# Nanobody side chains at the surface of a NUDIX hydrolase

The target, a NUDIX hydrolase from Actinomycetes: MTDTTAQDAHEDRRPTPRREGAGSRLTCLGPSAAPAFEAVTSAAVVAVTDDGTLLLADLARGVDLPGGHVQRGDGSPEQTARRETWEEVRAELADLLLVEVVESDYFGPDDLTYMLIYAARVLSLQPWTGGHESAGRVLLPPADFLARYQGTHPDLMRHLVTTALAALAAS

The starting binder, a 117-residue nanobody: EVQLVESGGGLVQPGRSLTLSCAASGFTFDNYIVGWYRQAPGKQRELVAAIDALKAKYADSVKGRFTISRDNAKNSIYLQMNSLRPEDTALYYCAAMHWMNFELDYWGQGTQVTVSS

The predicted pose of the binder on its target:
Amino acid sequence: MTDTTAQDAHEDRRPTPRREGAGSRLTCLGPSAAPAFEAVTSAAVVAVTDDGTLLLADLARGVDLPGGHVQRGDGSPEQTARRETWEEVRAELADLLLVEVVESDYFGPDDLTYMLIYAARVLSLQPWTGGHESAGRVLLPPADFLARYQGTHPDLMRHLVTTALAALAAS
Amino acid sequence: EVQLVESGGGLVQPGRSLTLSCAASGFTFDNYIVGWYRQAPGKQRELVAAIDALKAKYADSVKGRFTISRDNAKNSIYLQMNSLRPEDTALYYCAAMHWMNFELDYWGQGTQVTVSS
Repeated sequence: MTDTTAQDAHEDRRPTPRREGAGSRLTCLGPSAAPAFEAVTSAAVVAVTDDGTLLLADLARGVDLPGGHVQRGDGSPEQTARRETWEEVRAELADLLLVEVVESDYFGPDDLTYMLIYAARVLSLQPWTGGHESAGRVLLPPADFLARYQGTHPDLMRHLVTTALAALAAS
Repeated sequence: EVQLVESGGGLVQPGRSLTLSCAASGFTFDNYIVGWYRQAPGKQRELVAAIDALKAKYADSVKGRFTISRDNAKNSIYLQMNSLRPEDTALYYCAAMHWMNFELDYWGQGTQVTVSS
């Protein structure tokens, strides 16, 4: 319960630094954009199984696409996507189709960065050897994933999934 | 339970150095942009430095004097602060943002740095 006079007199002295979501801008550039690899910070995959479900990572923050940061040793964003998919969901993917390039101004207008989103069919799922299902994979129909998604950009996630499914259907 | 814990703050004379540390528990930094923010009394909070797996960025006011680094094996980030000035006096916070979400997910409680003769 907030008190208007108390809110003014009690100005929250505990800082609540927030990511300036309104100040950071994500822009979808489409699959024809070709950012330099050194500006690509991450890659992710809409991975689709033969029966039309999405292969997803079960992360502490919720169920999400497999993906992550480009690391030293990755020679391309495709290698990042394949490495993260293996690490997070123990899957091998067929050919990767680039379906979206998302531009971010988080590091400032002079240091734009890019997240590359691929679509792929799942080629194989490997057993969890020493892995644990609580940090493993989840298979969901696309509609169920989109209904459950709790990230801060649900319209972006819907766009990514929808675009990826269309691209795979056309291929 | 997710926590970010800062340490290393203190009172120092101008021109001296400090190293701040931030240790994470309950999650790993691997897929996070992590950084340091600061807030001085009566001022808005500001980004000091941020780092992802390959890139670091600094506020203009600290460029050349401060260095952010990360050690994924220790699940920690550091801020080396050299040539400290009175205007660096602030409460310094560690924060983490997941690369997919672009919103800060976790914050520490802060560590005070005071630079005064």

All structures and binding effects described here were predicted by computation, and none was measured. Residues are numbered sequentially along each chain, without an antibody numbering scheme.

At the starting site, binder Trp99 in the CDR3 loop lay against target Ser42, Ala44, Gly67, Gly68, His69 and Met115, while binder Phe102 met target Leu26, Ser104 and Met115. CDR1 formed hydrogen bonds to target His69 and Glu88, and CDR2 reached both the target's His69 to Gln71 segment and its aromatic pair, Tyr106 and Phe107. Each variant carried one mutation and was compared with the baseline, the best design up to that point.

## CDR1 and the flanks of CDR3

With M97A in place, the baseline was matched as a predicted binder, and the mutation was not kept. Binder Met97 had rested against target Tyr106, which alanine hardly reached. New contacts elsewhere, including a salt bridge from binder Glu103 to target Arg61, may have offset the loss.

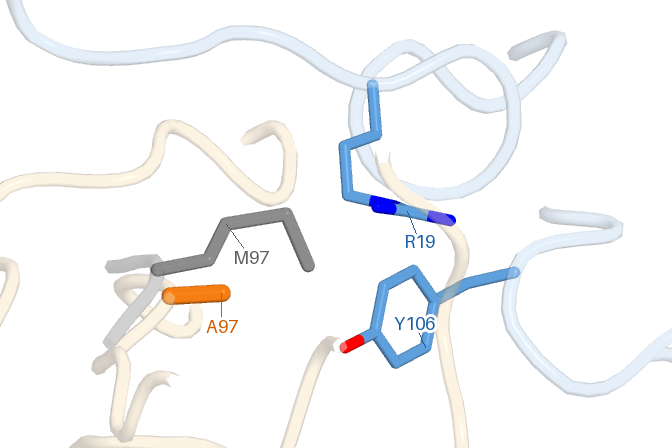
M97A is shown beside target Arg19 and Tyr106, with the old side chain in gray, the new one in orange and target residues in blue. The close-ups each come from a single predicted structure, whose polar contacts are dashed; the description keeps to bonds found in a majority of the models.

For Y32A, predicted affinity went down. Binder Tyr32 in CDR1 had only grazed target Arg61 and His69, and alanine grazed His69 alone. However, neighboring binder Asn31 lost its hydrogen bond to target Glu88, suggesting that the ring helped to position the loop. Tyrosine stayed.

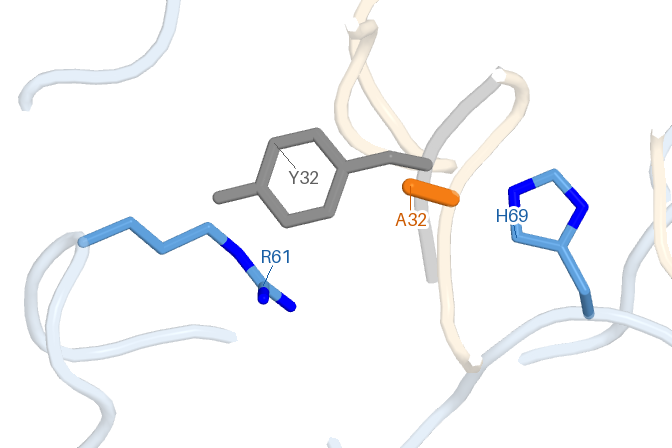
Y32A is shown with target Arg61 and His69.

Versus the baseline, the L104K variant was predicted to be the weaker binder. Binder Leu104 had brushed target Arg19, whereas lysine brushed target Arg18 and Thr152, and the nanobody shifted on the target. A positive charge was plausibly unwelcome near these arginines.

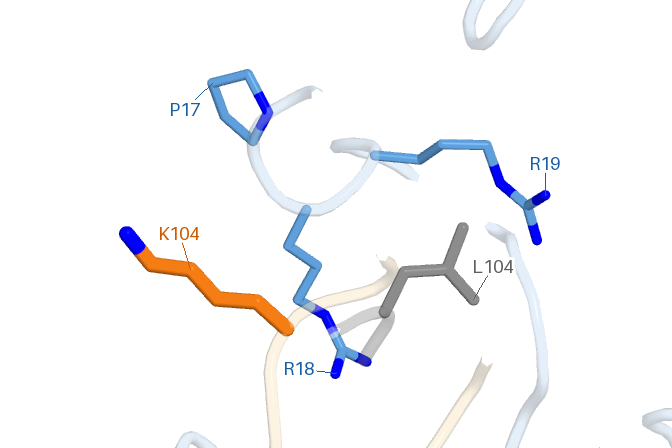
L104K is shown with target Pro17, Arg18 and Arg19.

For L104I, the computed change in binding was negligible. Isoleucine gave up the faint contact with target Arg19 and formed no lasting replacement. Exchanging one aliphatic side chain for another apparently mattered little here, and the starting design remained the baseline.

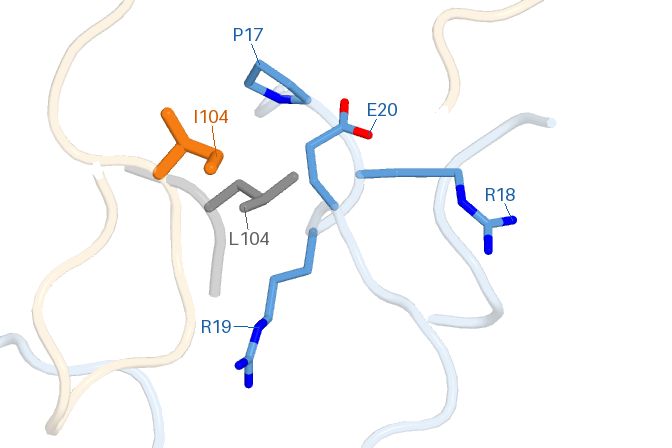
L104I is shown with target Pro17 through Glu20.

## CDR2 and the base of CDR3

The D52M variant seemed, in the model, to bind more strongly than the baseline. Binder Asp52 had contacted only target Phe107, but methionine lay against target Thr41, Tyr106, Phe107 and Thr113. A flexible, nonpolar chain probably suited these rings and threonine methyl groups better than a short, charged one. Adjacent binder Ala53 also gained a backbone hydrogen bond to target His69. D52M was carried forward.

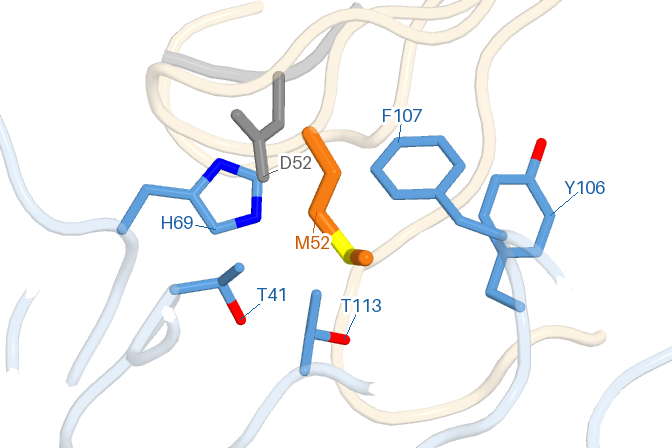
D52M is shown with target Thr41, His69, Tyr106, Phe107 and Thr113.

Introducing D105G gave a binder expected to equal the new baseline. Binder Asp105 had scarcely reached target Pro17, and glycine made no persistent contact. Some packing elsewhere disappeared, including that of binder Met97 against target Tyr106, without evident cost. Aspartate was retained.

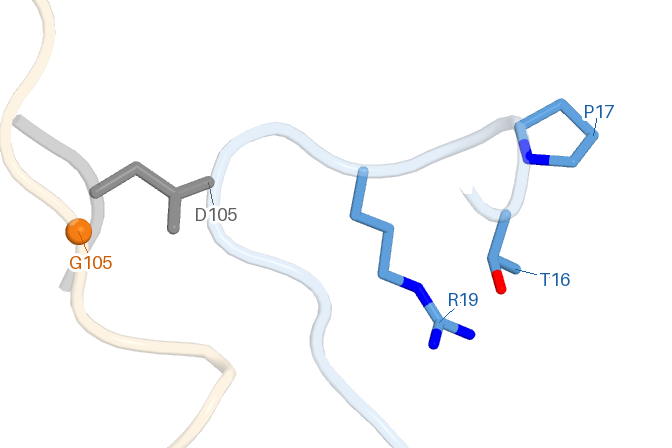
D105G is shown with target Thr16, Pro17 and Arg19.

With A53G, predicted affinity rose. Glycine surrendered the packing of binder Ala53 against target Thr41 and His69 but kept the backbone hydrogen bond to His69. Nearby, binder Ala50 gained contact with target Phe107, binder Lys55 met target Thr41, and binder Lys57 formed a salt bridge with target Asp111, although other contacts were lost. Glycine's backbone freedom may have let CDR2 settle more favorably. A53G joined the baseline.

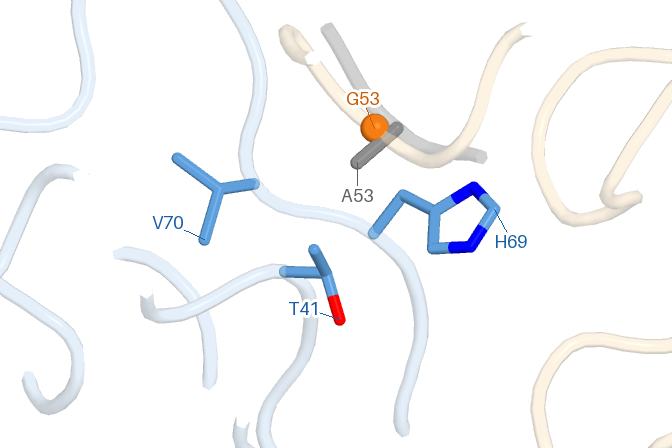
A53G is shown with target Thr41, His69 and Val70.

Against this baseline, the M52N variant was modelled as the weaker binder. Asparagine still touched target Thr41 and Phe107 and added a hydrogen bond to target His69, but it lost target Tyr106 and Thr113. Like the original aspartate, it was probably too short and polar to cover the patch. Methionine stayed.

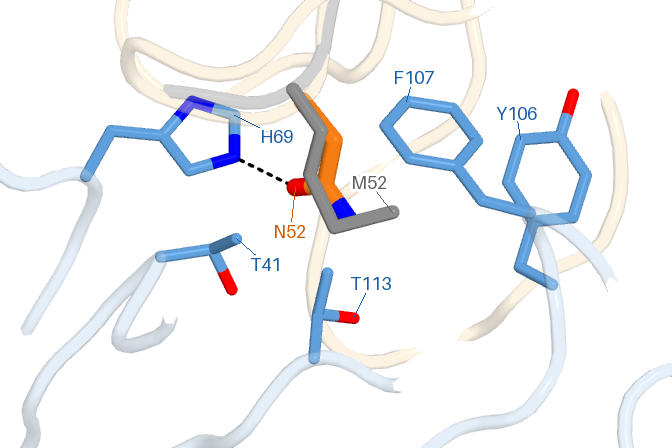
M52N is shown with target Thr41, His69, Tyr106, Phe107 and Thr113.

For L54F, the computed change in binding was a large decrease. Phenylalanine met the same target residues as leucine, Val70, Gln71 and Arg72, yet the nanobody moved, and binder Thr28 lost its hold on target Glu133. Accommodating the larger, rigid ring may have disturbed the fit elsewhere.

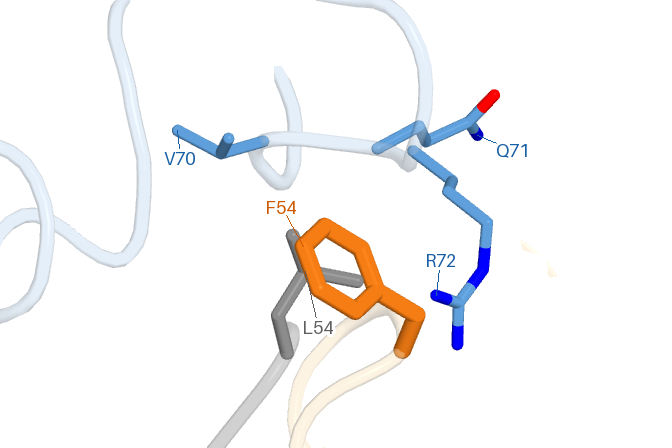
L54F is shown with target Val70, Gln71 and Arg72.

## CDR1 and the CDR2 turn

The D30G variant appeared in the prediction to bind about as strongly as the baseline. Binder Asp30 had sat near the like charge of target Glu133, while glycine merely skimmed target His69. Any relief from repulsion may have been cancelled by the lost hydrogen bond between binder Thr28 and target Glu133. The mutation was not kept.

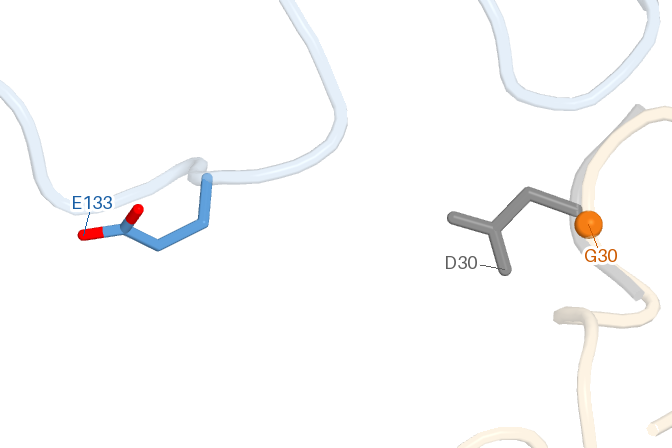
D30G is shown with target Glu133.

When L54H was introduced, the baseline remained by far the better predicted binder. Histidine held only target Gln71, losing Val70 and Arg72, and binder Met52 lost contact with target Tyr106. Together with L54F, this suggested that the position preferred leucine's aliphatic shape to a flat ring, whether polar or nonpolar.

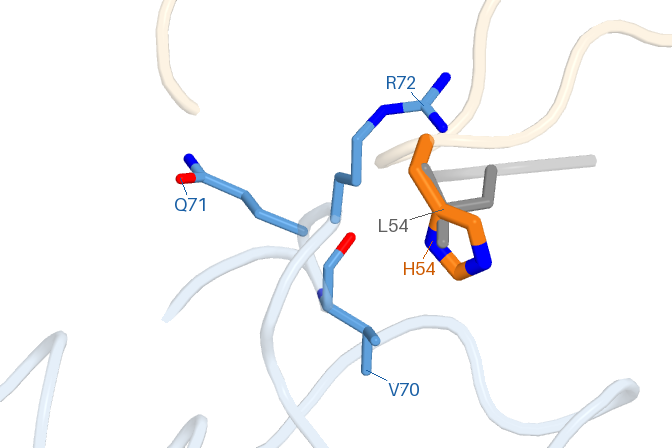
L54H is shown with target Val70, Gln71 and Arg72.

For T28K, predicted affinity stayed level. Binder Thr28 had both packed against and hydrogen-bonded to target Glu133. Lysine kept the packing and made a hydrogen bond through its backbone, but the opposite charges formed no salt bridge. The baseline was unchanged.

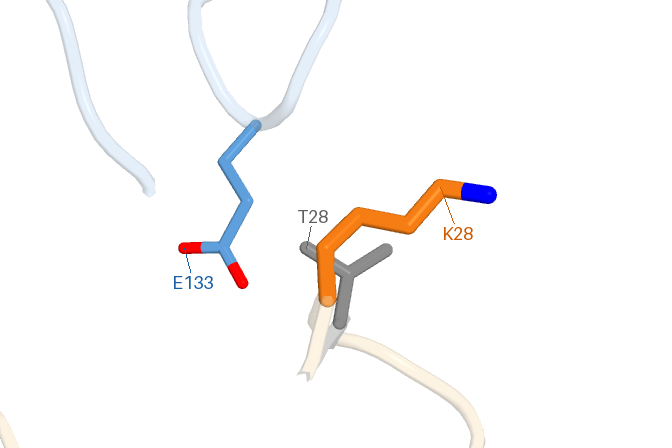
T28K is shown with target Glu133.

## CDR3 and the edge of CDR1

Versus the baseline, the L104E variant was predicted to be an equally good binder. Glutamate rested against target Pro17, which leucine had only grazed, while binder Thr28 lost its contacts with target Glu133. Unlike lysine earlier, a negative charge was tolerated near the target's arginines, though it paired with none. The mutation was set aside.

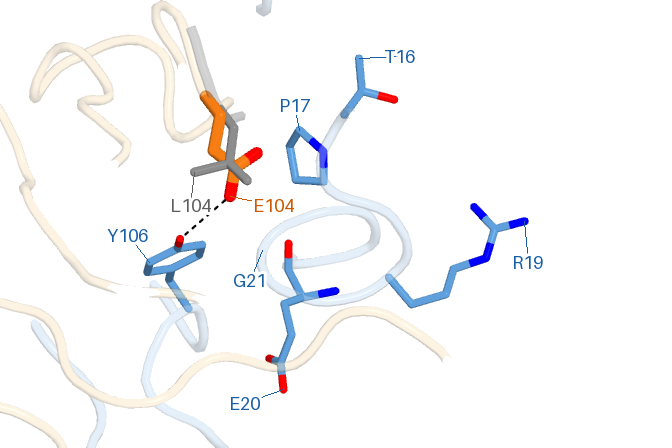
L104E is shown with target Pro17, Arg19, Glu20 and Tyr106.

The computed effect of F102G on binding was a decrease. Binder Phe102 had nestled among target Leu26, Ser104, Tyr106 and Met115, whereas glycine offered only a backbone hydrogen bond to target Thr152. Removing the ring probably left a largely nonpolar surface uncovered. Phenylalanine stayed.

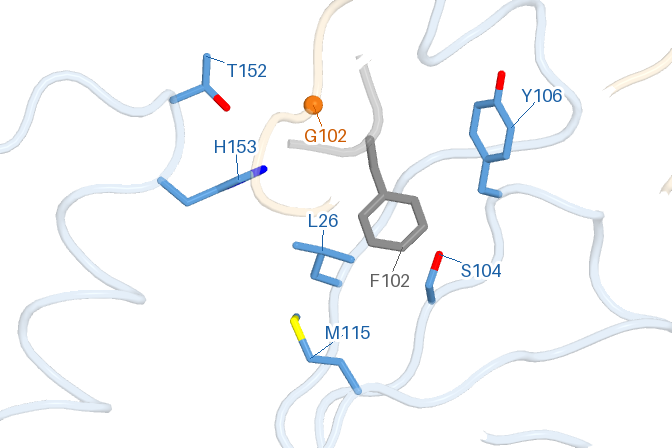
F102G is shown with target Leu26, Ser104, Tyr106, Met115 and Thr152.

The L104F variant seemed, by prediction, to bind more strongly than the baseline. Where leucine had brushed target Pro17, the ring lightly touched target Arg18, Arg19, Glu20 and Tyr106. Such faint contacts hardly explained the result, so the benefit may have been indirect. Binder Met100 gained contact with target Met157, binder Asp105 met target Arg61, and binder Asn101 traded contacts with target Thr152 for a hydrogen bond to target Tyr149. L104F was carried forward.

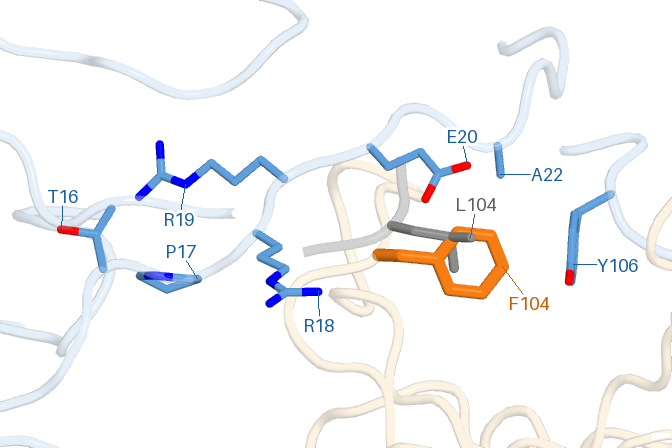
L104F is shown with target Pro17 through Glu20 and Tyr106.

Making M97F left the baseline much the better predicted binder. Binder Met97 had lain against target Tyr106, but phenylalanine scarcely touched it despite its size, and binder Asp105 lost its packing against target Arg61. The rigid ring may not have fitted where a flexible chain could.

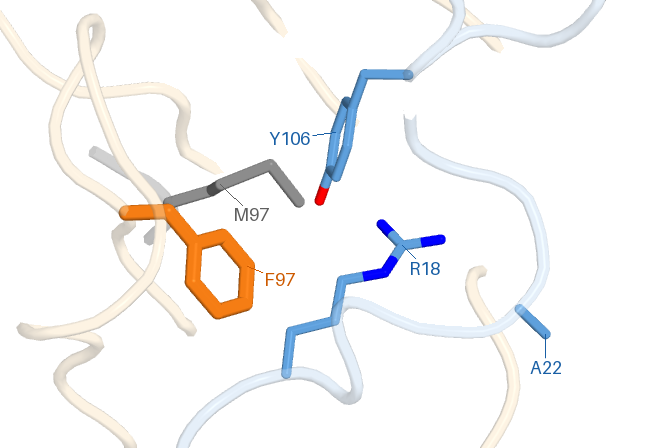
M97F is shown with target Arg18, Ala22 and Tyr106.

With T28Y, predicted affinity was flat. Binder Thr28 only grazed target Glu133 in this baseline, while tyrosine lay against both target His132 and Glu133. The added contact brought no evident benefit, which, alongside T28K, suggested a tolerant position. Threonine was retained.

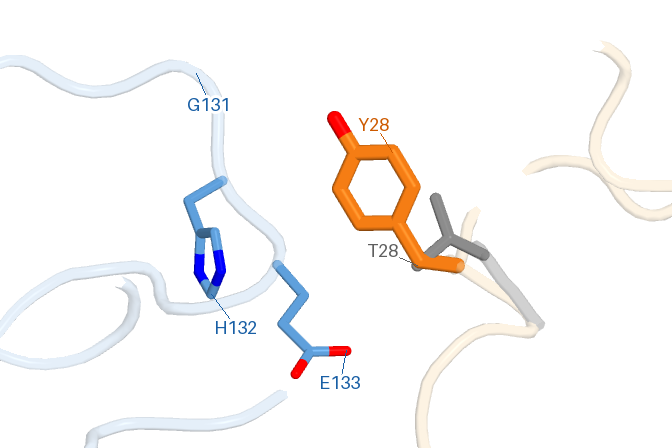
T28Y is shown with target Gly131, His132 and Glu133.

Compared with the baseline, the M97I variant was expected to be the weaker binder. Isoleucine still contacted target Tyr106, but binder Met100 lost target Met157, and binder Asp105 lost its packing and salt bridge with target Arg61. Branching near the backbone may have distorted CDR3. Since alanine had been tolerated, albeit in the starting design, avoiding awkward bulk at position 97 perhaps mattered more than touching the tyrosine.

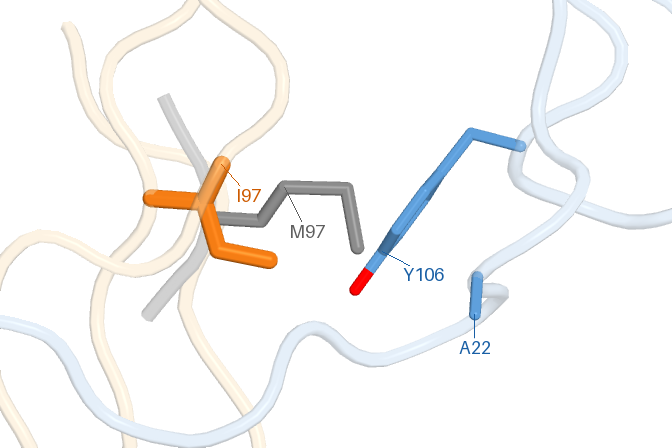
M97I is shown with target Ala22 and Tyr106.

## The interface as a whole

The best design combined D52M, A53G and L104F and was predicted to bind far better than the start.

Its sequence: EVQLVESGGGLVQPGRSLTLSCAASGFTFDNYIVGWYRQAPGKQRELVAAIMGLKAKYADSVKGRFTISRDNAKNSIYLQMNSLRPEDTALYYCAAMHWMNFEFDYWGQGTQVTVSS

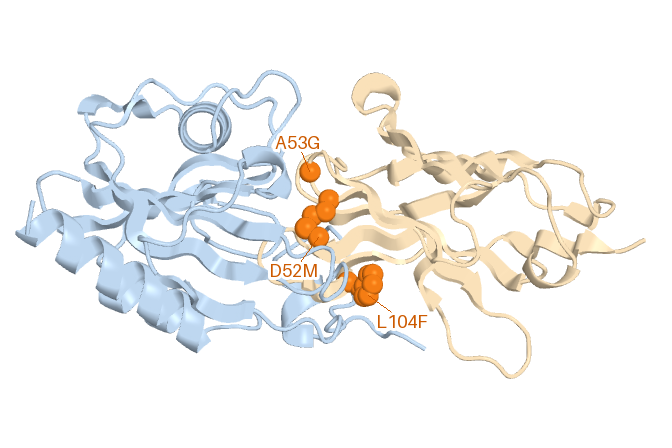
The final complex is shown with the target in pale blue, the binder in pale orange and the side chains that differ from the start as orange spheres.

The predictions favored a binder that covered the target's nonpolar patches with side chains of suitable shape. In CDR2, this meant a long, flexible methionine at 52 against target Tyr106 and Phe107, glycine at 53 beside target His69, and leucine at 54 along target Val70 to Arg72. In CDR3, it meant phenylalanines at 102 and 104 and an unbranched side chain at 97, while in CDR1 tyrosine was preferred to alanine at 32. Binder Trp99 packed broadly, binder Asn31 hydrogen-bonded to target Glu84 and Glu88, and salt bridges joined binder Lys57 to target Asp111 and binder Glu103 and Asp105 to target Arg61, although no variant isolated the value of these contacts.

Binder positions 28, 30 and 105 tolerated the substitutions tried, with 105 tested before its salt bridge appeared. The predictions disfavored short polar residues at 52, rings at 54, a ring or branching near the backbone at 97, removal of the rings at 32 and 102, and a positive charge at 104.